Antibody substitutions against a putative HNHc nuclease

A lysine on a loop between helices marks this site on a putative HNHc nuclease from Fusobacterium mortiferum, and an antibody Fv is modelled around it. All structures and changes in binding described here come from computer prediction, with nothing measured at the bench.

Target sequence: MERITEKQRRYIFVLVRNYADLTKYTPEEAREILTIIYCHQNSVPSFSLSDCSQERASDFIEFILKYTEEWGK

Starting Fv: VH: EVQLVESGGGLVQPGGSLKLSCAASGFTFSYVDIHWVRQASGKGLEWVGRIRGKVPGYATAYAASMRGRLTISRDDSKNTAFLQMNSLKSDDTAMYYCVIEDGLSALQWGQGTLVTVSS VL: DIVMTQSPLSLSVTPGEPASISCRSSQSLLPSNGKNSLEWYLQKPGQSPQPLIYLASKRASGVPDRFSGSGSGTDFTLKIIRVEAEDAGTYYCMQNRQSPLTFGQGTRLEIK

Co-folded model of the target and the binder:
Amino acid sequence: MERITEKQRRYIFVLVRNYADLTKYTPEEAREILTIIYCHQNSVPSFSLSDCSQERASDFIEFILKYTEEWGK
Amino acid sequence: EVQLVESGGGLVQPGGSLKLSCAASGFTFSYVDIHWVRQASGKGLEWVGRIRGKVPGYATAYAASMRGRLTISRDDSKNTAFLQMNSLKSDDTAMYYCVIEDGLSALQWGQGTLVTVSS
Amino acid sequence: DIVMTQSPLSLSVTPGEPASISCRSSQSLLPSNGKNSLEWYLQKPGQSPQPLIYLASKRASGVPDRFSGSGSGTDFTLKIIRVEAEDAGTYYCMQNRQSPLTFGQGTRLEIK
């Protein structure tokens, strides 16, 4: 199973920072909240951005884009 | 989708206490901020306080005019927030709204519960 | 506290004509991220406030496209292209830049 790429990780942190700015959360709080909601909505176990599959990372990216209404921008 | 129902309003004498409830639905309740806003008849809107969600540690804040008389709490297992009001005065008579902030869209308001403080 | 000042406080409009409401904040609502924390609400008689605009310019779910918000920093405007009878009520701006949340005084819109 291929692991998360540096490009995916960087993009996730950009999306997380955008969410943090919208919500007045710290970036770490924003990442935690987004991860919790994603895992619940998709019935998946907790995961780390430092050690997850490319498939998981890609799905998380799409979740954040949809959740924050940034899809297609 | 969030649906909000306030309850617990009613008639109370000056100096009395009242606990309002705000029941919501949905998994994300634990991760949203809950505000209480009031409006006296024919008047504008006044924020009274809020409690943050689980991740920021349930931090509370209160309007200066209400400080010392309010306690905002929540029970995430029941998707419910509470506003405990003590030492009520006649000028606390107002419609009290529960307001949810998820940070992604406009704040979502309940229908309100009326508190009347009168002899 | 950030003071929100609306003008006008009352407005009477013929159906089909435009309306414009101004809101000014005592401090900038533009954080370093470029997103103005300004919302607009309509409160119809006997109802709770209903959201119209958030982040200064984004329409809330279900809000007709005749409503638009604009402005940045300290000066904000709500516009209604063609007012309809159902638009009657009191309009509030609100800042969510910082606690306490604060509201404008309200603008009462009447339909002639």
């Amino acid at each position: 199973m291929e692991r998360i790429t540096e490009k995916q990780r960087r993009y996730i942190f950009v999306l997380v920072r955008n969410y943090a700015d919208l919500t007045k959360y710290t970036p770490e709080e924003a990442r935690e909240i987004l991860t919790i909601i994603y895992c619940h909505q998709n019935s998946v176990p907790s995961f780390s951005l430092s050690d997850c599959s490319q498939e998981r990372a890609s799905d998380f990216i799409e979740f954040i884009l949809k959740y924050t209404e940034e899809w297609g921008k | 989708e969030v649906q909000l129902v306030e309850s617990g309003g009613g008639l109370v004498q000056p100096g009395g206490s009242l606990k309002l409830s705000c029941a919501a639905s949905g998994f994300t309740f634990s991760y949203v901020d809950i505000h209480w806003v009031r409006q006296a008849s024919g008047k504008g809107l006044e924020w009274v306080g809020r409690i943050r969600g689980k991740v920021p540690g349930y931090a509370t804040a209160y309007a200066a005019s209400m400080r010392g008389r309010l306690t905002i709490s929540r029970d995430d297992s029941k998707n419910t927030a509470f506003l405990q009001m003590n030492s009520l005065k006649s000028d606390d008579t107002a419609m009290y709204y529960c307001v949810i902030e998820d940070g992604l869209s406009a704040l979502q308001w309940g229908q309100g519960t009326l508190v009347t403080v009168s002899s | 506290d950030i003071v929100m000042t609306q003008s006008p406080l009352s407005l009477s409009v013929t159906p089909g004509e435009p309306a414009s409401i101004s809101c000014r904040s005592s401090q900038s609502l533009l954080p370093s991220n470029g997103k103005n924390s300004l919302e607009w609400y309509l409160q119809k008689p006997g109802q709770s406030p209903q959201p119209l605009i958030y982040l200064a310019s984004k329409r809330a779910s279900g809000v007709p496209d005749r409503f638009s918000g604009s402005g940045s920093g300290t000066d904000f405007t709500l516009k209604i292209i063609r007012v309809e009878a159902e638009d009657a009520g009191t309009y509030y701006c609100m800042q969510n830049r910082q606690s306490p949340l604060t509201f404008g005084q309200g603008t009462r819109l009447e339909i002639k």

Numbering is sequential along each chain. Antibody residues carry VH or VL, and unprefixed residues belong to the target. That lysine, Lys24, initially forms a salt bridge with VH Glu101 and hydrogen bonds with VL Asn96. Each mutant is built on and compared with the reference, the best design so far.

Problem 1. What do VH Phe27Lys in CDR-H1 and VH Arg52Glu in CDR-H2 do together? Solution: They are predicted to be strongly deleterious. VH Phe27 lies against Ile36, Ile37 and His40, and VH Arg52 against Tyr25, but the mutant cannot be placed reliably. A charge beside isoleucines and a charge reversal near an acidic helix are both plausible causes.

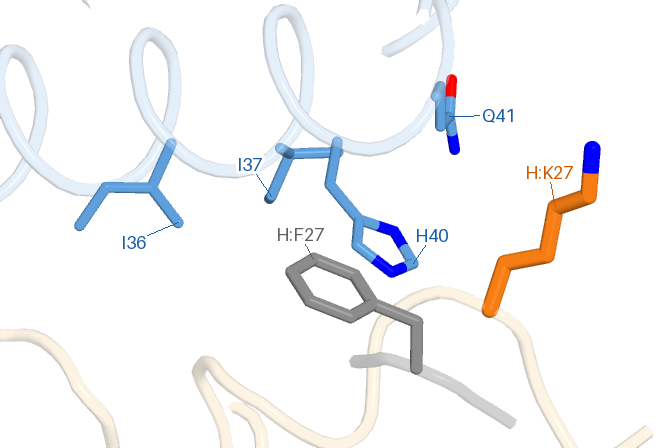
VH Phe27Lys near Ile36, Ile37, His40 and Gln41, with the old side chain gray, the new one orange and target residues blue. Only one of the repeated predictions is pictured each time, with dashes for its possible hydrogen bonds; a bond that most other predictions lack is treated as absent in the text.

Problem 2. How does VH Tyr31Asn in CDR-H1 fare with the framework substitution VL Tyr54Met? Solution: The pair is predicted to be deleterious. VH Tyr31 touches Ile36 and hydrogen-bonds to Tyr25 through its backbone, while VL Tyr54 has no consistent contact. The new binding mode is uncertain, though small, polar asparagine may cover Ile36 poorly.

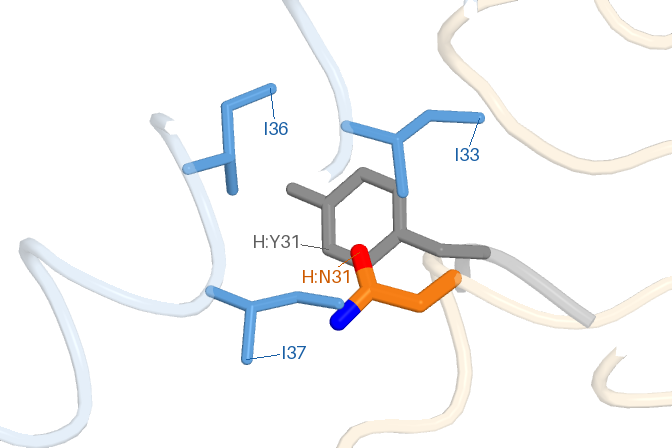
VH Tyr31Asn beside Ile33, Ile36 and Ile37.

Problem 3. What follows from VH Val55Trp in CDR-H2 plus VH Leu104Met in CDR-H3? Solution: A strongly deleterious effect is predicted, with no dependable pose. VH Val55 fits against Glu29, Glu32 and Ile33, and VH Leu104 against Tyr19, Leu22, Tyr67 and Thr68. Bulky tryptophan or flexible methionine could spoil either fit.

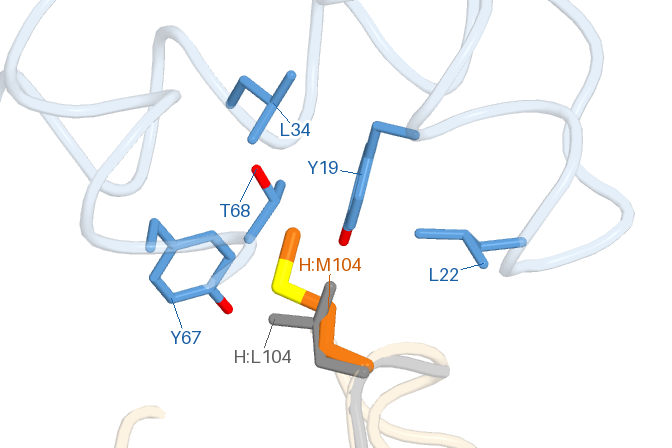
VH Leu104Met, laid onto the earlier pose, with Tyr19, Leu22, Leu34, Tyr67 and Thr68.

Problem 4. What is the effect of VH Phe27Val with VH Asp33Glu, both in CDR-H1? Solution: This mutant is predicted to be strongly deleterious, and its placement is unresolved. Valine may fall short of the Ile36, Ile37 and His40 surface that phenylalanine covers. VH Asp33 only grazes Tyr25, but lengthening it could also contribute.

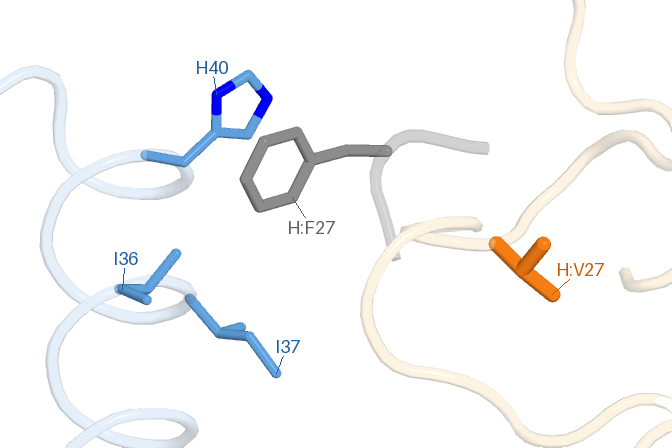
VH Phe27Val, laid onto the earlier pose, near Ile36, Ile37 and His40.

Problem 5. What does VL Lys35Leu in CDR-L1 do alone? Solution: It is predicted to be deleterious. The lysine rests on Leu22, a seemingly suitable neighbour for leucine, yet the mutant has no reliable pose. The contacts do not explain this.

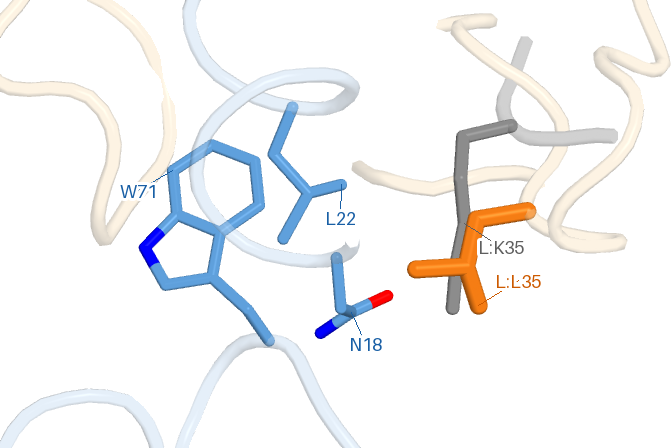
VL Lys35Leu with Asn18, Leu22 and Trp71.

Problem 6. How does VL Ser99Leu in CDR-L3 compare? Solution: The substitution is predicted to be deleterious. Neither side chain consistently touches the target, but VH Phe27 loses Ile36, Ile37 and His40, suggesting an indirect effect on how the Fv sits.

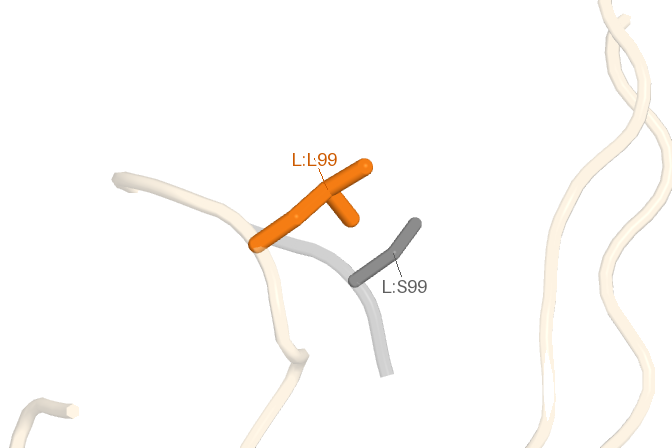
VL Ser99Leu, with no target residue close enough to draw.

Problem 7. What happens when VH Val55Thr joins VL Tyr54Phe? Solution: The combination is predicted to be strongly deleterious, leaving the pose uncertain. Threonine keeps valine's shape but brings a hydroxyl to the contact with Glu29, Glu32 and Ile33, where a nonpolar group may fit better. The hydroxyl removed from VL Tyr54 could matter too.

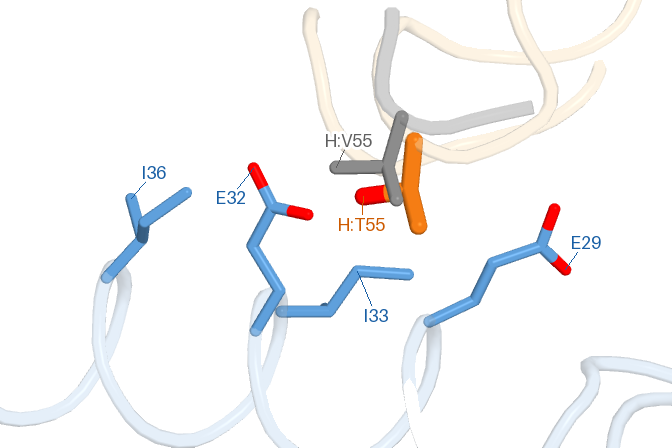
VH Val55Thr, laid onto the earlier pose, beside Glu29, Glu32, Ile33 and Ile36.

Problem 8. What comes of pairing VH Gly103Gln in CDR-H3 with VL Lys35Leu? Solution: The pair is predicted to be strongly beneficial, and both enter the reference. Where glycine merely brushes Leu22 and Thr23, glutamine lies along Thr23, Lys24 and Tyr25 and hydrogen-bonds to the Lys24 backbone. VL Leu35 keeps Leu22 and adds Trp71. The Fv shifts: VL Asn33 gains a hydrogen bond to Asp21, while VH Phe27 leaves Ile36 and Ile37, and VH Thr28 leaves Ile37. Comparison with mutant 5 credits the glutamine, which probably anchors the loop, though it is untested without the leucine.

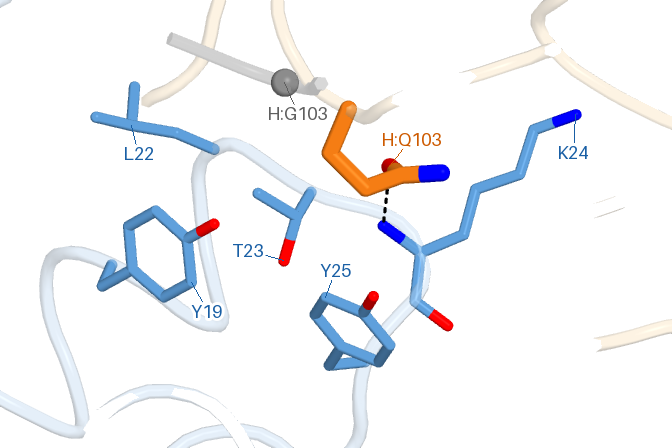
VH Gly103Gln with Tyr19, Leu22, Thr23, Lys24 and Tyr25.

Problem 9. What is the effect of VH Pro56Met in CDR-H2? Solution: It is predicted to be strongly deleterious. Proline sits against Tyr25 and Glu29, whereas the methionine mutant finds no trustworthy placement. The compact ring probably both fits this surface and holds CDR-H2 in shape.

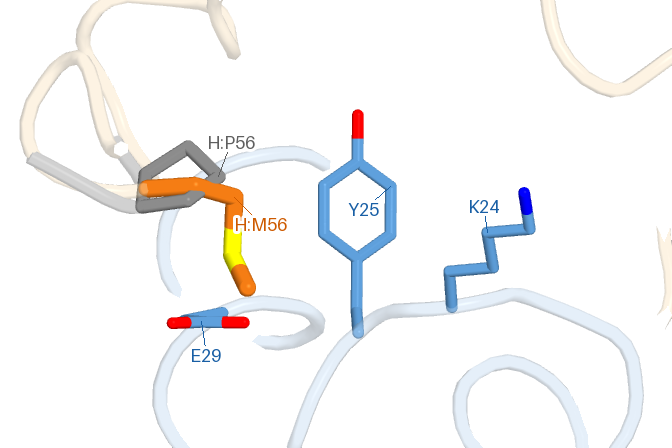
VH Pro56Met, laid onto the earlier pose, near Lys24, Tyr25 and Glu29.

Problem 10. How do VH Thr28Pro in CDR-H1 and VH Pro56Asp fare? Solution: Together they are predicted to be strongly deleterious, with an unresolved pose. Aspartate removes the ring from Tyr25 and would bring a like charge toward Glu29. VH Thr28 has no consistent contact here, but proline could distort its loop.

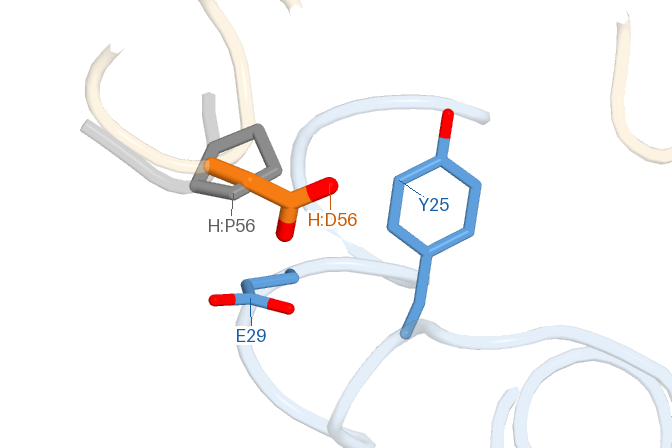
VH Pro56Asp, laid onto the earlier pose, beside Tyr25 and Glu29.

Problem 11. What results from VH Leu104Ile with VL Leu101Val in CDR-L3? Solution: The predicted effect is strongly deleterious. Isoleucine keeps Tyr19 and Trp71 but trades Leu22 and Thr23 for Tyr67, and valine loses a faint touch on Lys24. The VL Asn33 hydrogen bond moves to the Asp21 backbone. Branching nearer the main chain may fit poorly, though neither substitution is isolated.

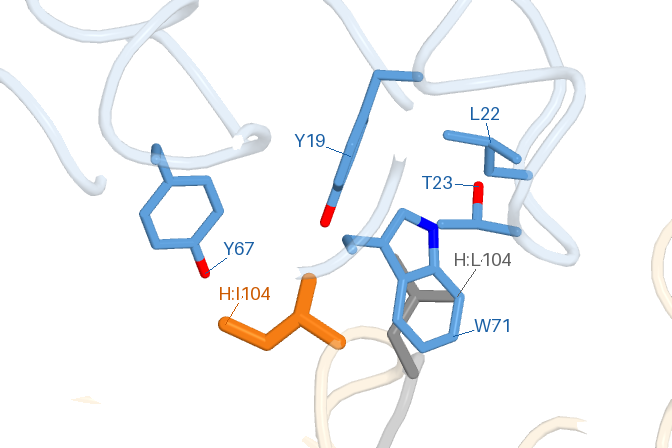
VH Leu104Ile among Tyr19, Leu22, Thr23, Tyr67 and Trp71.

Problem 12. What do VH Glu101Ala in CDR-H3 and VL Gly34Arg in CDR-L1 do? Solution: They are predicted to be deleterious. Alanine gives up the Lys24 salt bridge, and VL Asn33 loses its hydrogen bond to Asp21. Glycine skims Asp21 and Leu22, and arginine only Asp21, so little appears to offset those losses.

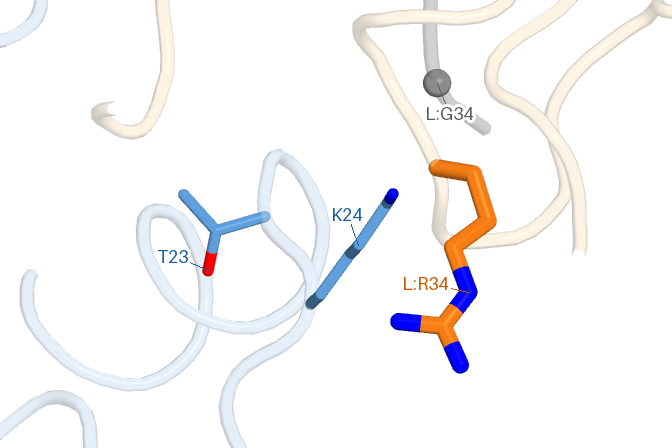
VL Gly34Arg near Thr23 and Lys24, with the old binder laid onto the new pose.

Problem 13. How does VL Asn33Tyr in CDR-L1 combine with VL Leu55Trp in CDR-L2? Solution: This pairing is predicted to be strongly deleterious. The asparagine hydrogen-bonds to Asp21 and the leucine meets Trp71. No dependable pose emerges with the larger rings, either of which might crowd the interface.

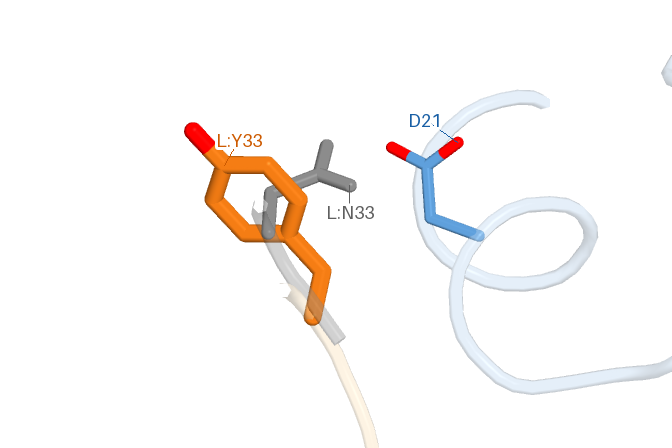
VL Asn33Tyr beside Asp21.

Problem 14. What happens with VH Pro56Met plus VL Asn96Asp in CDR-L3? Solution: A strongly deleterious result is predicted, and the placement is unclear. VL Asn96 hydrogen-bonds to Lys24 through both backbone and side chain. Aspartate might attract that lysine, but its effect cannot be read here, since losing the proline at Tyr25 and Glu29 is already costly in mutant 9.

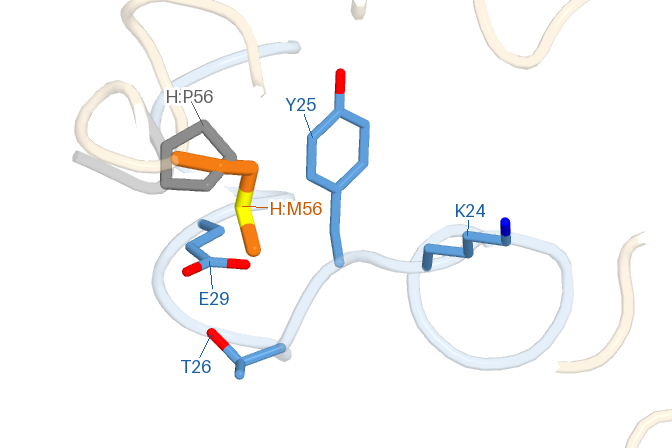
VH Pro56Met, laid onto the earlier pose, with Lys24, Tyr25, Thr26 and Glu29.

Problem 15. What does VH Tyr31Ile do? Solution: It is predicted to be beneficial and is carried forward. Tyrosine now touches Ile33 and Ile36, whereas isoleucine meets Ile33 and Ile37 and restores the hydrogen bond from its backbone to Tyr25. A compact aliphatic group seems to suit this hydrophobic helix face, even though VL Asn33 loses its bond to Asp21.

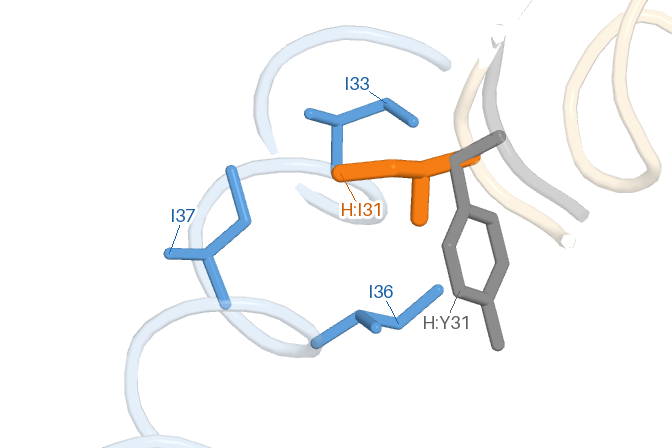
VH Tyr31Ile with Ile33, Ile36 and Ile37.

Problem 16. What is the effect of VH Leu107Met in CDR-H3? Solution: The substitution is predicted to be neutral, so the reference stands. Neither residue steadily contacts the target, which probably explains the tolerance.

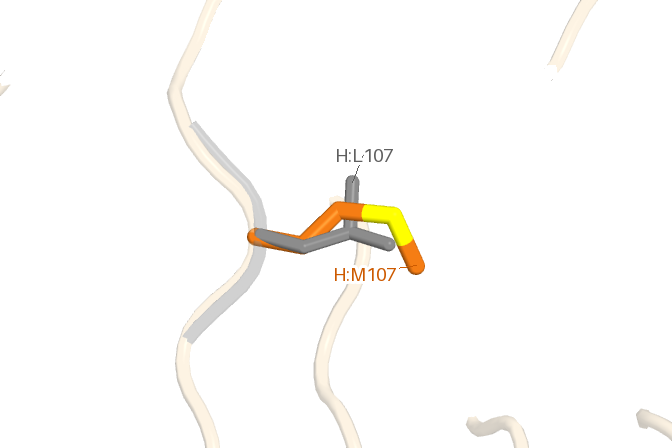
VH Leu107Met, with no target residue within drawing range.

Problem 17. How does VH Thr28Ile fare with VH Ser105Lys in CDR-H3? Solution: The two are predicted to be beneficial, and both are kept. Threonine only grazes His40, while isoleucine rests on Ile37 and His40. Lysine just reaches Tyr67, where serine has no steady contact. Added hydrophobic packing is the likelier cause, but the substitutions are not tested apart.

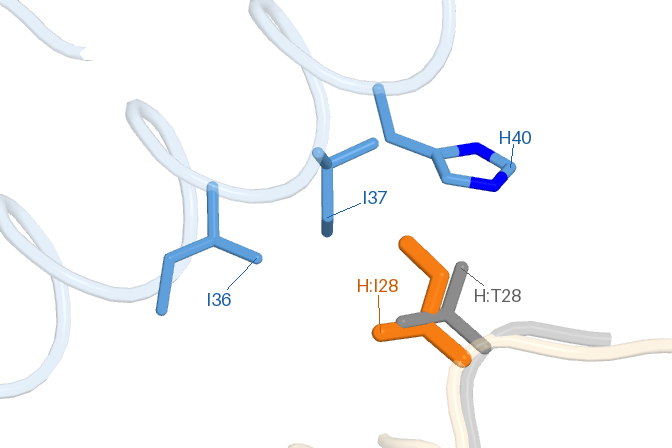
VH Thr28Ile near Ile36, Ile37 and His40.

Mutant 17 is the best design overall, carrying VH Thr28Ile, Tyr31Ile, Gly103Gln and Ser105Lys with VL Lys35Leu. Its interface is confidently modelled, and its predicted binding is far better than that of the starting Fv.

Final Fv: VH: EVQLVESGGGLVQPGGSLKLSCAASGFIFSIVDIHWVRQASGKGLEWVGRIRGKVPGYATAYAASMRGRLTISRDDSKNTAFLQMNSLKSDDTAMYYCVIEDQLKALQWGQGTLVTVSS VL: DIVMTQSPLSLSVTPGEPASISCRSSQSLLPSNGLNSLEWYLQKPGQSPQPLIYLASKRASGVPDRFSGSGSGTDFTLKIIRVEAEDAGTYYCMQNRQSPLTFGQGTRLEIK

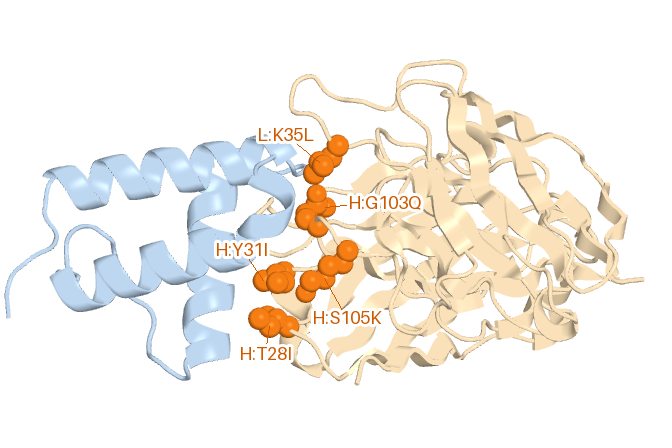
The whole final complex, with the target pale blue, the binder pale orange and side chains differing from the start as orange spheres.

The predictions favor polar partners for the target's Lys24 loop: an acid at VH 101, glutamine at VH 103 and asparagine at VL 96, with VH Arg52 also bonding to the loop's backbone. Nearby, VL Asn33 bonds to the Asp21 backbone.

On either side they favor aliphatic packing. Isoleucines at VH 28 and 31 cover Ile33, Ile36, Ile37 and His40, while compact VH Val55 and Pro56 fit around Tyr25, Glu29, Glu32 and Ile33. Leucines at VH 104, VL 35 and VL 55 share the patch formed by Tyr19, Leu22 and Trp71, edged by a salt bridge from VL Lys58 to Glu70.

The clearest things to avoid are methionine at VH 56, leucine at VL 99, and leucine at VL 35 without VH Gln103. Paired substitutions also argue, less directly, against removing the Lys24 salt bridge, reshaping VH Leu104, or putting large aromatics at VH 55, VL 33 or VL 55.